# Designing a minibinder for a Micrococcaceae monooxygenase family protein

The target is an antibiotic biosynthesis monooxygenase family protein from Micrococcaceae, or possibly one domain of it.

Target sequence: MDRPDVIYEHAHLNINIKEADAFEAAFASARHFLESAPGCRSVDLLRSIDQPTTYLLKVGWDRIEDHLDIFPKTENARNFGEAIAGYFQTDPLVVHFSG

Starting binder sequence: SEAEEEAEDEREYARVFMRYMLALGPLRRAREKAAEYADDPDEPEQAEEARRAVEKLQRLLAAYREEMEELERREEERERRQ

In silico complex, binder last:
């Protein structure tokens, strides 16, 4: 059976424009913590054209449980969060989609 | 039961992890404010307020980390018994 549906995490992030370059560099250095996480299929960081202080972090997961239940317990999640969560100006809006 | 305890611990871990991560932004901003006022002789009350905010957030993060470590220890104990 193929895996017809990816579960996409969409995390909407607000970043201080003065720190956008630093945030992108931190993300580039830390993205492997997501890419190597159990169940992770893809990682994309997209910057909004309309609101340059806004990013979409899009992460493909095998199952929603891989993101919500398993990932938080991993060393990967701690390392990723410690590398990038300090840049968030507001709490991220996180939603999931069936792809 | 052990199965119910484990499930409750896993849900608590996820909640504490989220709170921990969400406090990192406020801590960073409080540290920036404290640095902004660190050598400002005209704003001594602002400097003190910023330092207190950093200390409060540091204590909060330390408490969350301790909670996560305790839940990890409980899981390790369950694994040893099985």
């Amino acid at each position: 059976m193929d895996r017809p549906d990816v579960i996409y995490e969409h995390a909407h992030l607000n970043i201080n424009i003065k720190e956008a370059d630093a945030f992108e560099a931190a993300f580039a250095s830390a993205r492997h913590f997501l890419e190597s996480a159990p169940g992770c299929r893809s990682v994309d960081l997209l910057r909004s054209i309309d609101q340059p202080t806004t990013y979409l972090l899009k992460v493909g997961w095998d199952r929603i449980e891989d993101h919500l239940d398993i990932f938080p317990k991993t060393e990967n999640a701690r390392n990723f969060g410690e590398a990038i969560a300090g840049y968030f100006q507001t709490d991220p809006l996180v939603v999931h989609f069936s792809g | 039961s052990e199965a119910e305890e484990e499930a409750e611990d896993e849900r608590e871990y996820a909640r504490v992890f989220m709170r921990y991560m969400l406090a990192l932004g406020p801590l960073r901003r409080a540290r920036e404010k404290a640095a902004e006022y660190a050598d400002d002789p005209d704003e001594p009350e602002q400097a003190e307020e910023a330092r207190r905010a950093v200390e409060k957030l540091q204590r909060l993060l330390a408490a969350y980390r301790e909670e996560m470590e305790e839940l990890e220890r409980r899981e390790e104990e369950r694994e040893r018994r099985q």

Every structure and every effect on binding described here comes from computation, not from experiment.

## Variant 1

Problem: R29Q would impair the starting binder's recognition of the target. True?

Solution: True, recognition is predicted to suffer. Arg29, on the binder's first helix, hydrogen-bonds to the backbone of target Phe88 and rests against Gln89. With glutamine, no reliable binding arrangement emerges. Glutamine can donate hydrogen bonds too, but may lack the necessary reach. The starting design remains the current lead.

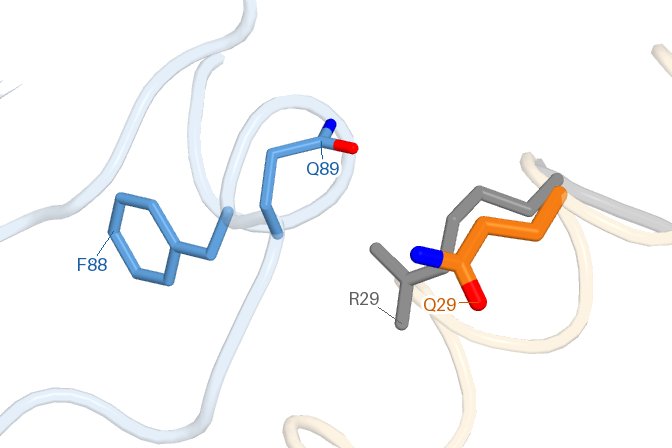
R29Q overlaid on the earlier pose near target Phe88 and Gln89, with the old side chain gray, the new one orange and target residues blue. In every panel, a dashed line is a polar contact in that particular model; the text follows the consensus of the predictions, so the two can differ.

## Variant 2

Problem: Is the binder improved by R29N?

Solution: It appears not; predicted binding worsens. Asparagine is shorter still, and the binder's placement is again uncertain. Both results suggest that a neutral amide cannot stand in for arginine beside target Phe88 and Gln89.

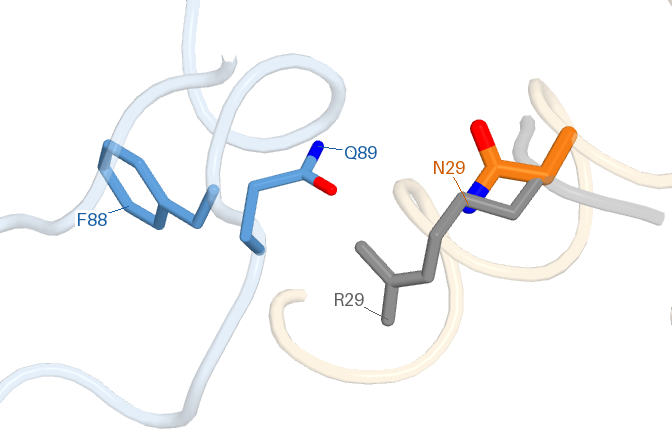
R29N beside target Phe88 and Gln89.

## Variant 3

Problem: Could you tell me whether Y13L improves affinity for the target?

Solution: No, computed affinity drops. Binder Tyr13 lies against target Pro72 and Lys73, whereas the leucine variant cannot be placed reliably. An aromatic ring offers a broad face to proline and to lysine's hydrocarbon stem, which branched leucine probably cannot match.

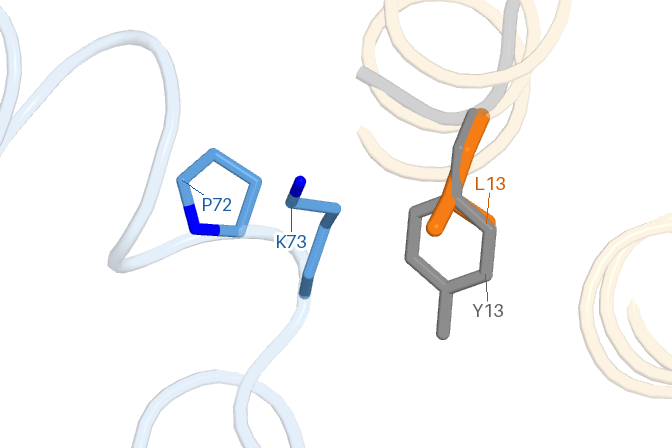
Y13L overlaid on the earlier pose, with target Pro72 and Lys73.

## Variant 4

Problem: If the binder carried E10S, would its binding get stronger?

Solution: Yes, it is predicted to strengthen, and this variant becomes the current lead. Binder Glu10 forms a salt bridge with target Lys73, while serine only grazes Lys73 and Asp69. Because Asp69 is also negative, glutamate may cost more in repulsion than its salt bridge returns.

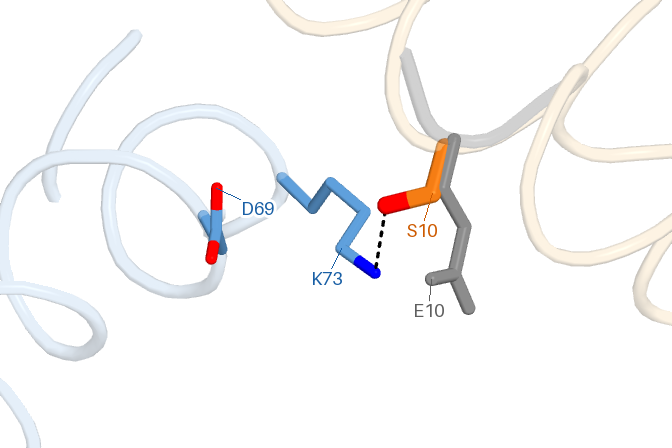
E10S near target Asp69 and Lys73.

## Variant 5

Problem: Suppose I introduce F17Q/L24A. What happens to binding?

Solution: Predicted binding falls sharply. In the current lead, Phe17 sits against target Pro72 and Ala77, and Leu24 against target Glu82. The variant has no dependable fit. Making one side chain polar and truncating the other probably removes useful nonpolar surface, though their effects cannot be separated.

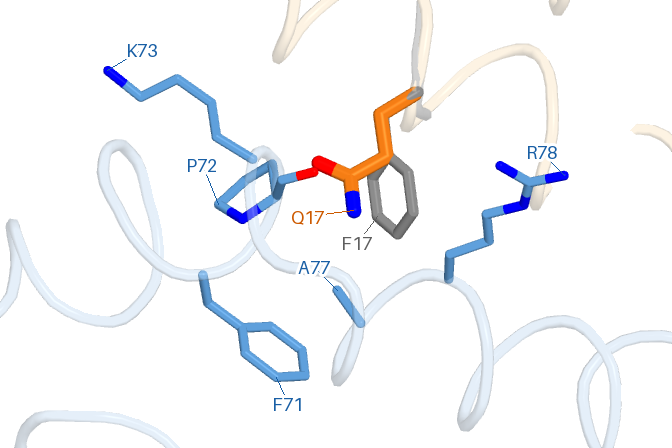
F17Q overlaid on the earlier pose, among target Pro72, Ala77 and Arg78.

## Variant 6

Problem: R28H would impair recognition of the target. True?

Solution: True, modelled recognition is severely impaired. Binder Arg28 makes a salt bridge with target Glu19 and lies along Gly86 and Tyr87. Histidine is shorter and mostly uncharged, and leaves the binding arrangement uncertain. The current lead seems to depend heavily on this arginine.

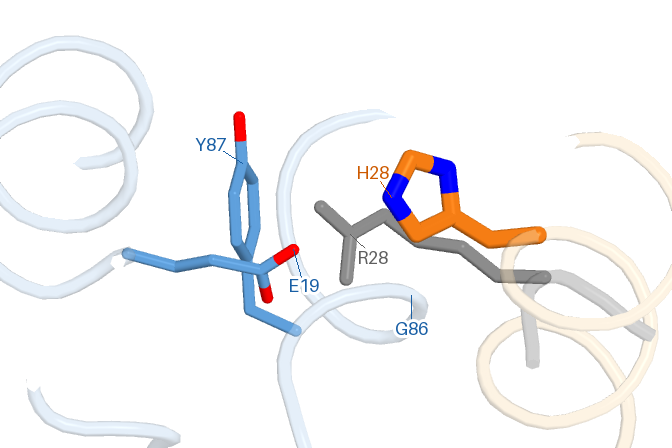
R28H with target Glu19, Gly86 and Tyr87.

## Variant 7

Problem: Is the binder improved by F17M/L24F?

Solution: It appears not; predicted binding is far worse. Flexible methionine replaces the ring against target Pro72 and Ala77, and a bulky ring replaces the leucine against Glu82. No convincing complex results. Both positions stay hydrophobic, so shape probably matters at one or both.

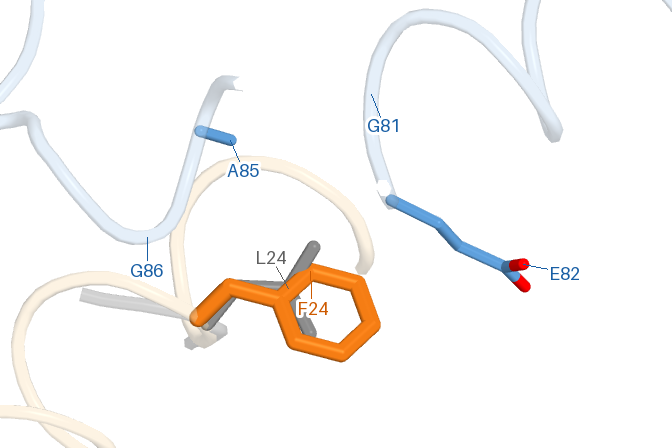
L24F near target Gly81, Glu82, Ala85 and Gly86.

## Variant 8

Problem: Would you tell me whether L22V/R29S improves affinity?

Solution: No, expected affinity drops steeply. In the current lead, Leu22 contacts target Asp91, while Arg29 only brushes target Phe88 and Gln89. Shortening both leaves the binder without a clear placement. Lost reach toward this target loop is plausible, but either change could be responsible.

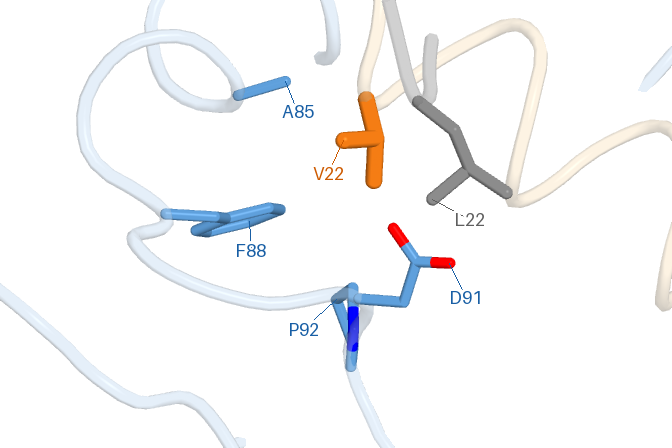
L22V near target Phe88, Asp91 and Pro92.

## Variant 9

Problem: If the binder carried A14V/F17K, would it bind more strongly?

Solution: No, binding is predicted to weaken greatly. Binder Ala14 skims target Leu68 and Pro72, and binder Phe17 covers target Pro72 and Ala77. The variant cannot be positioned with confidence. Lysine would bring charge to a nonpolar patch, a plausible cause, although this pair alone cannot assign blame.

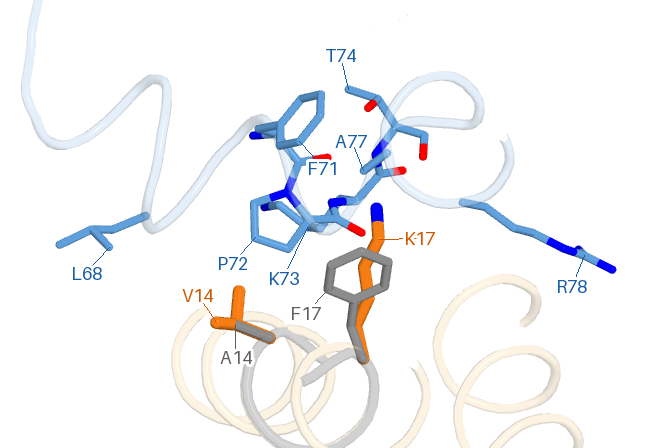
A14V/F17K overlaid on the earlier pose, with target Leu68, Pro72 and Ala77.

## Variant 10

Problem: Say I introduce Y20F/R29I. What happens to binding?

Solution: Computed binding decreases greatly, and no reliable arrangement is found. Phenylalanine lacks the hydroxyl that lets binder Tyr20 hydrogen-bond to target Glu82. Isoleucine replaces the arginine lightly touching target Phe88 and Gln89. Either loss of a polar group could matter.

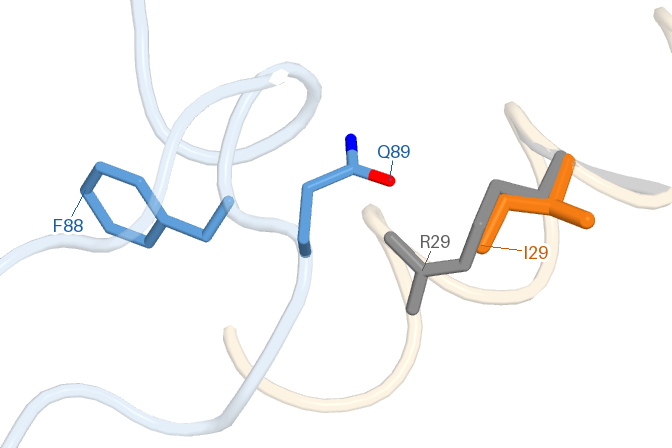
R29I overlaid on the earlier pose, beside target Phe88 and Gln89.

## Variant 11

Problem: M21I would impair recognition of the target. True?

Solution: Not true; predicted recognition improves greatly, and M21I joins E10S in the current lead. Both side chains sit against target Gly81, where the lack of a side chain exposes the helix backbone. The stiffer, more compact isoleucine may seat better there. Binder Arg28 also gains a hydrogen bond to the backbone of target Gly86, consistent with a closer fit.

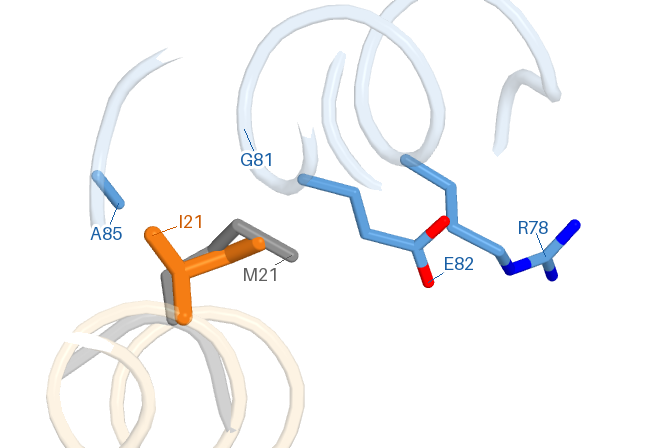
M21I among target Arg78, Gly81, Glu82 and Ala85.

## Variant 12

Problem: Is the binder improved by S10E/L22G?

Solution: It appears not; modelled binding is much worse. In the current lead, Ser10 hydrogen-bonds to target Lys73. Glutamate restores the salt bridge but puts a negative charge near target Asp69. Glycine gives up Leu22's packing against target Asp91 and Pro92, and binder Arg28 loses its hydrogen bond to target Gly86. Both changes may contribute.

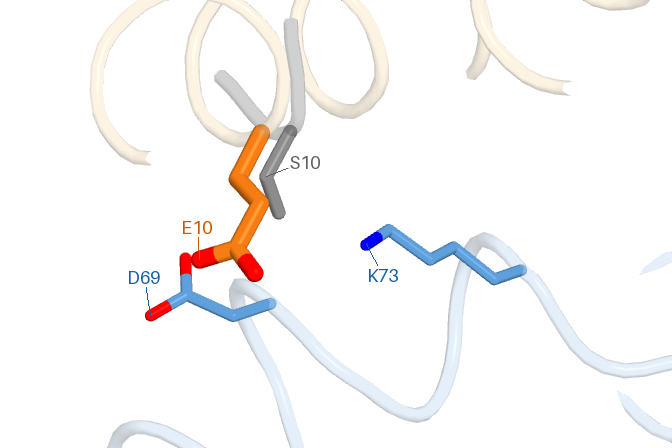
S10E near target Asp69 and Lys73.

## Variant 13

Problem: I'd be obliged if you could tell me whether L22G/A35E improves affinity.

Solution: No, predicted affinity falls a long way. Binder Gly22 scarcely reaches target Asp91, where leucine contacts both Asp91 and Pro92. Binder Arg28 again loses its bond to target Gly86, although binder Tyr20 gains packing against target Glu82. Position 35 has no lasting target contact either way, so suspicion falls on glycine, which removes packing surface and tends to destabilize helices. L22G is not tested alone, however.

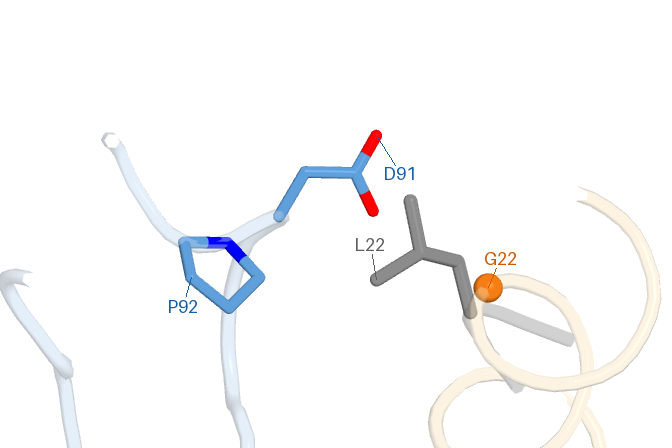
L22G beside target Asp91 and Pro92.

## Variant 14

Problem: If the binder carried A14V/M18R, would its binding get stronger?

Solution: Yes, it is expected to strengthen, and both changes enter the current lead. Binder Val14 presses against target Pro72, which alanine only skims. Binder Arg18 just reaches target Asp91, whereas methionine has no lasting contact. Elsewhere, binder Tyr20 gains packing against target Glu82, and binder Arg28 loses its hydrogen bond to target Gly86.

Fuller packing, charge attraction or both may explain the gain. Valine's acceptance here also points toward F17K as the trouble in variant 9.

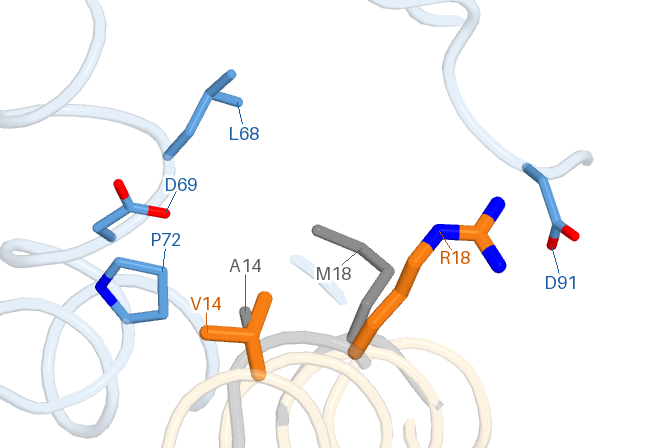
A14V/M18R with target Leu68, Asp69, Pro72 and Asp91.

## Variant 15

Problem: Suppose I introduce L22R. What happens to binding?

Solution: Predicted binding stays about the same, so the current lead keeps Leu22. Arginine preserves the packing against target Asp91 and adds a salt bridge to it. Its long stem may substitute for leucine, while the charge pair may earn little in competition with water.

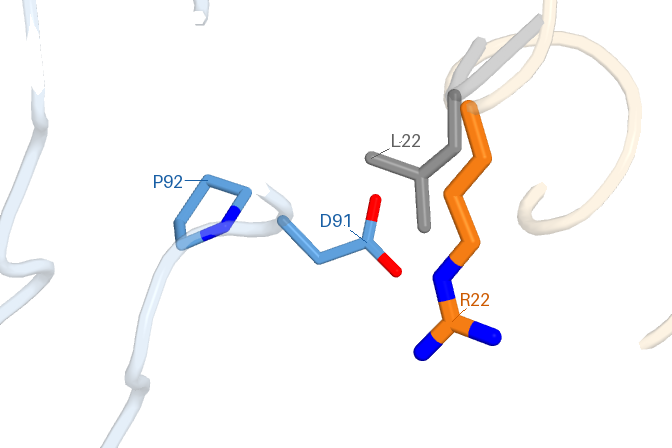
L22R beside target Asp91 and Pro92.

## Variant 16

Problem: In the current lead, R28H would impair recognition of the target. True?

Solution: Not true; computed recognition holds roughly steady, and Arg28 stays. Histidine trades the salt bridge with target Glu19 for a hydrogen bond and packing, keeps contact with Gly86 and loses Tyr87. The same change is very damaging in variant 6. The changes since adopted at binder positions 14, 18 and 21 may make the interface less reliant on arginine.

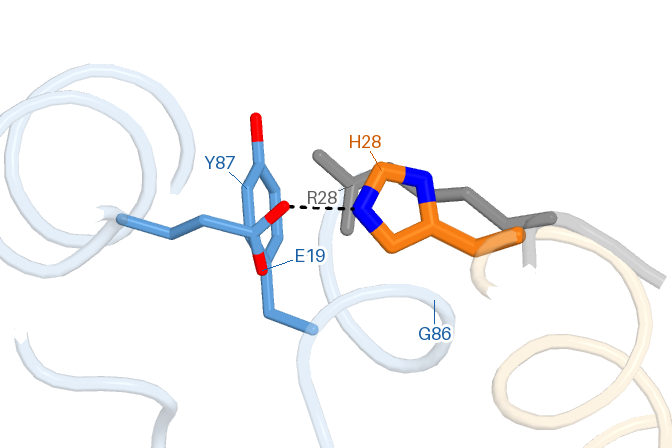
R28H with target Glu19, Gly86 and Tyr87.

## Variant 17

Problem: Is the binder improved by D42E/E69D?

Solution: It appears not; predicted binding hardly changes, and neither change is kept. Binder position 42 lies in a loop and position 69 in the second helix. Neither makes lasting contact with the target before or after, and both keep their charge, which probably explains the result.

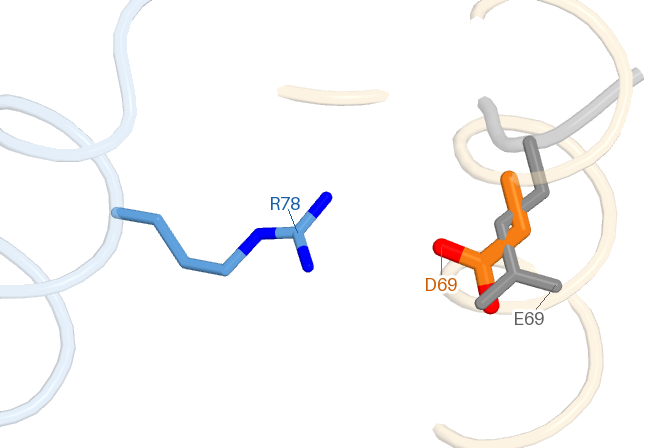
The binder's E69D change, with target Arg78.

## Variant 18

Problem: Could you tell me whether L22R/A63E improves affinity?

Solution: No, modelled affinity is about level, and the current lead stands. Binder Arg22 rests against target Asp91 as leucine does, this time without a salt bridge. Position 63, on the binder's second helix, engages the target in neither form. This supports the idea that packing matters more than charge at position 22.

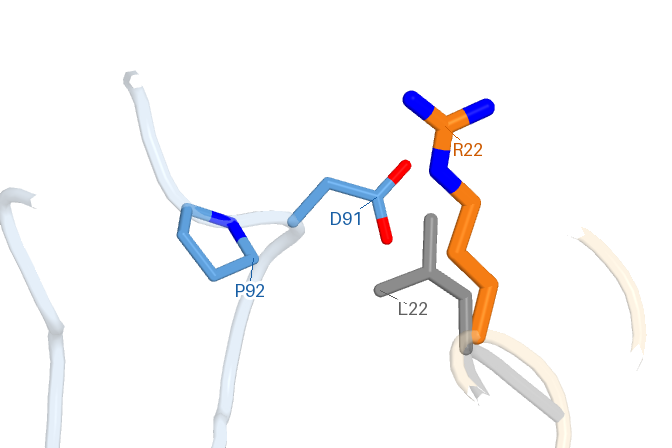
L22R near target Asp91 and Pro92.

## Variant 19

Problem: If the binder carried R28L, would its binding get stronger?

Solution: No, it is predicted to weaken instead, so Arg28 remains. Leucine still touches target Gly86 but loses Glu19 and Tyr87. Histidine also loses Tyr87 in this background at no evident cost, so the missing interaction with Glu19 is the likelier cause.

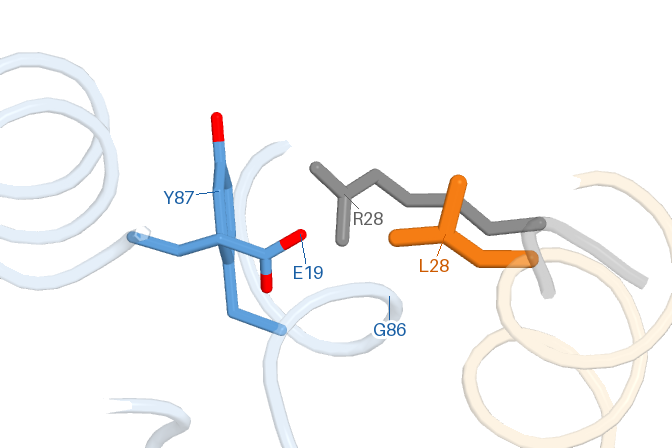
R28L with target Glu19, Gly86 and Tyr87.

## The resulting design

The best design is variant 14, which carries E10S/A14V/M18R/M21I. It is predicted to bind far better than the starting design, and its interface is modelled with confidence.

Final sequence: SEAEEEAEDSREYVRVFRRYILALGPLRRAREKAAEYADDPDEPEQAEEARRAVEKLQRLLAAYREEMEELERREEERERRQ

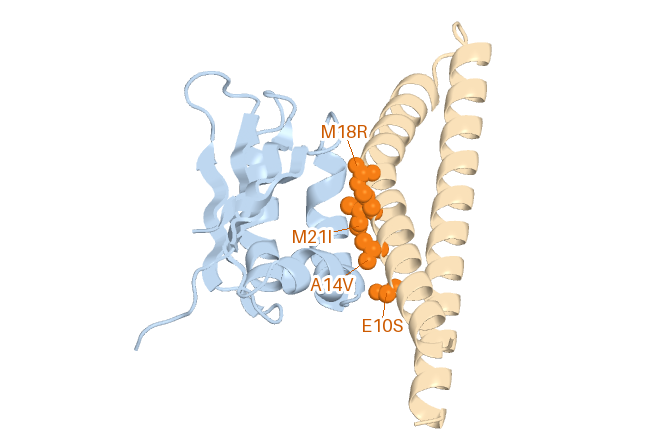
The whole final complex, with the target pale blue, the binder pale orange and side chains that differ from the start as orange spheres.

## What does this target want from a binder?

The predictions favor a binder whose first helix lays a largely nonpolar face along the target from Pro72 to Ala85. The clearest single gain comes from isoleucine at binder position 21, against target Gly81. Around it, binder Phe17 covers target Pro72, Ala77 and Arg78, and binder Leu24 meets target Glu82 and Ala85. Tyrosine is preferred to leucine at position 13, beside target Lys73, and valine at 14 fits against target Pro72. The evidence for positions 14, 17 and 24 comes only from paired changes.

Around this face, the predictions favor polar groups suited to their surroundings. Serine at binder position 10 hydrogen-bonds to target Lys73 without bringing a negative charge near Asp69. Position 28 does best with a polar partner for target Glu19, and arginine serves in both backgrounds tested, histidine only in the later one. Binder Arg29 reaches the backbone of target Phe88, and every variant replacing it fares worse. Position 22 seems to need enough length to reach target Asp91, which leucine or arginine supplies. Binder Tyr20, bonded to target Glu82, and binder Arg18, near target Asp91, look worth keeping, though neither is tested alone.

The predictions argue against glutamate at binder position 10, leucine at 28 and shorter side chains at 29, and, less directly, against glycine at 22 or losing the ring at 17. They give no automatic reward for an extra salt bridge, so each charge is best judged together with its neighbors.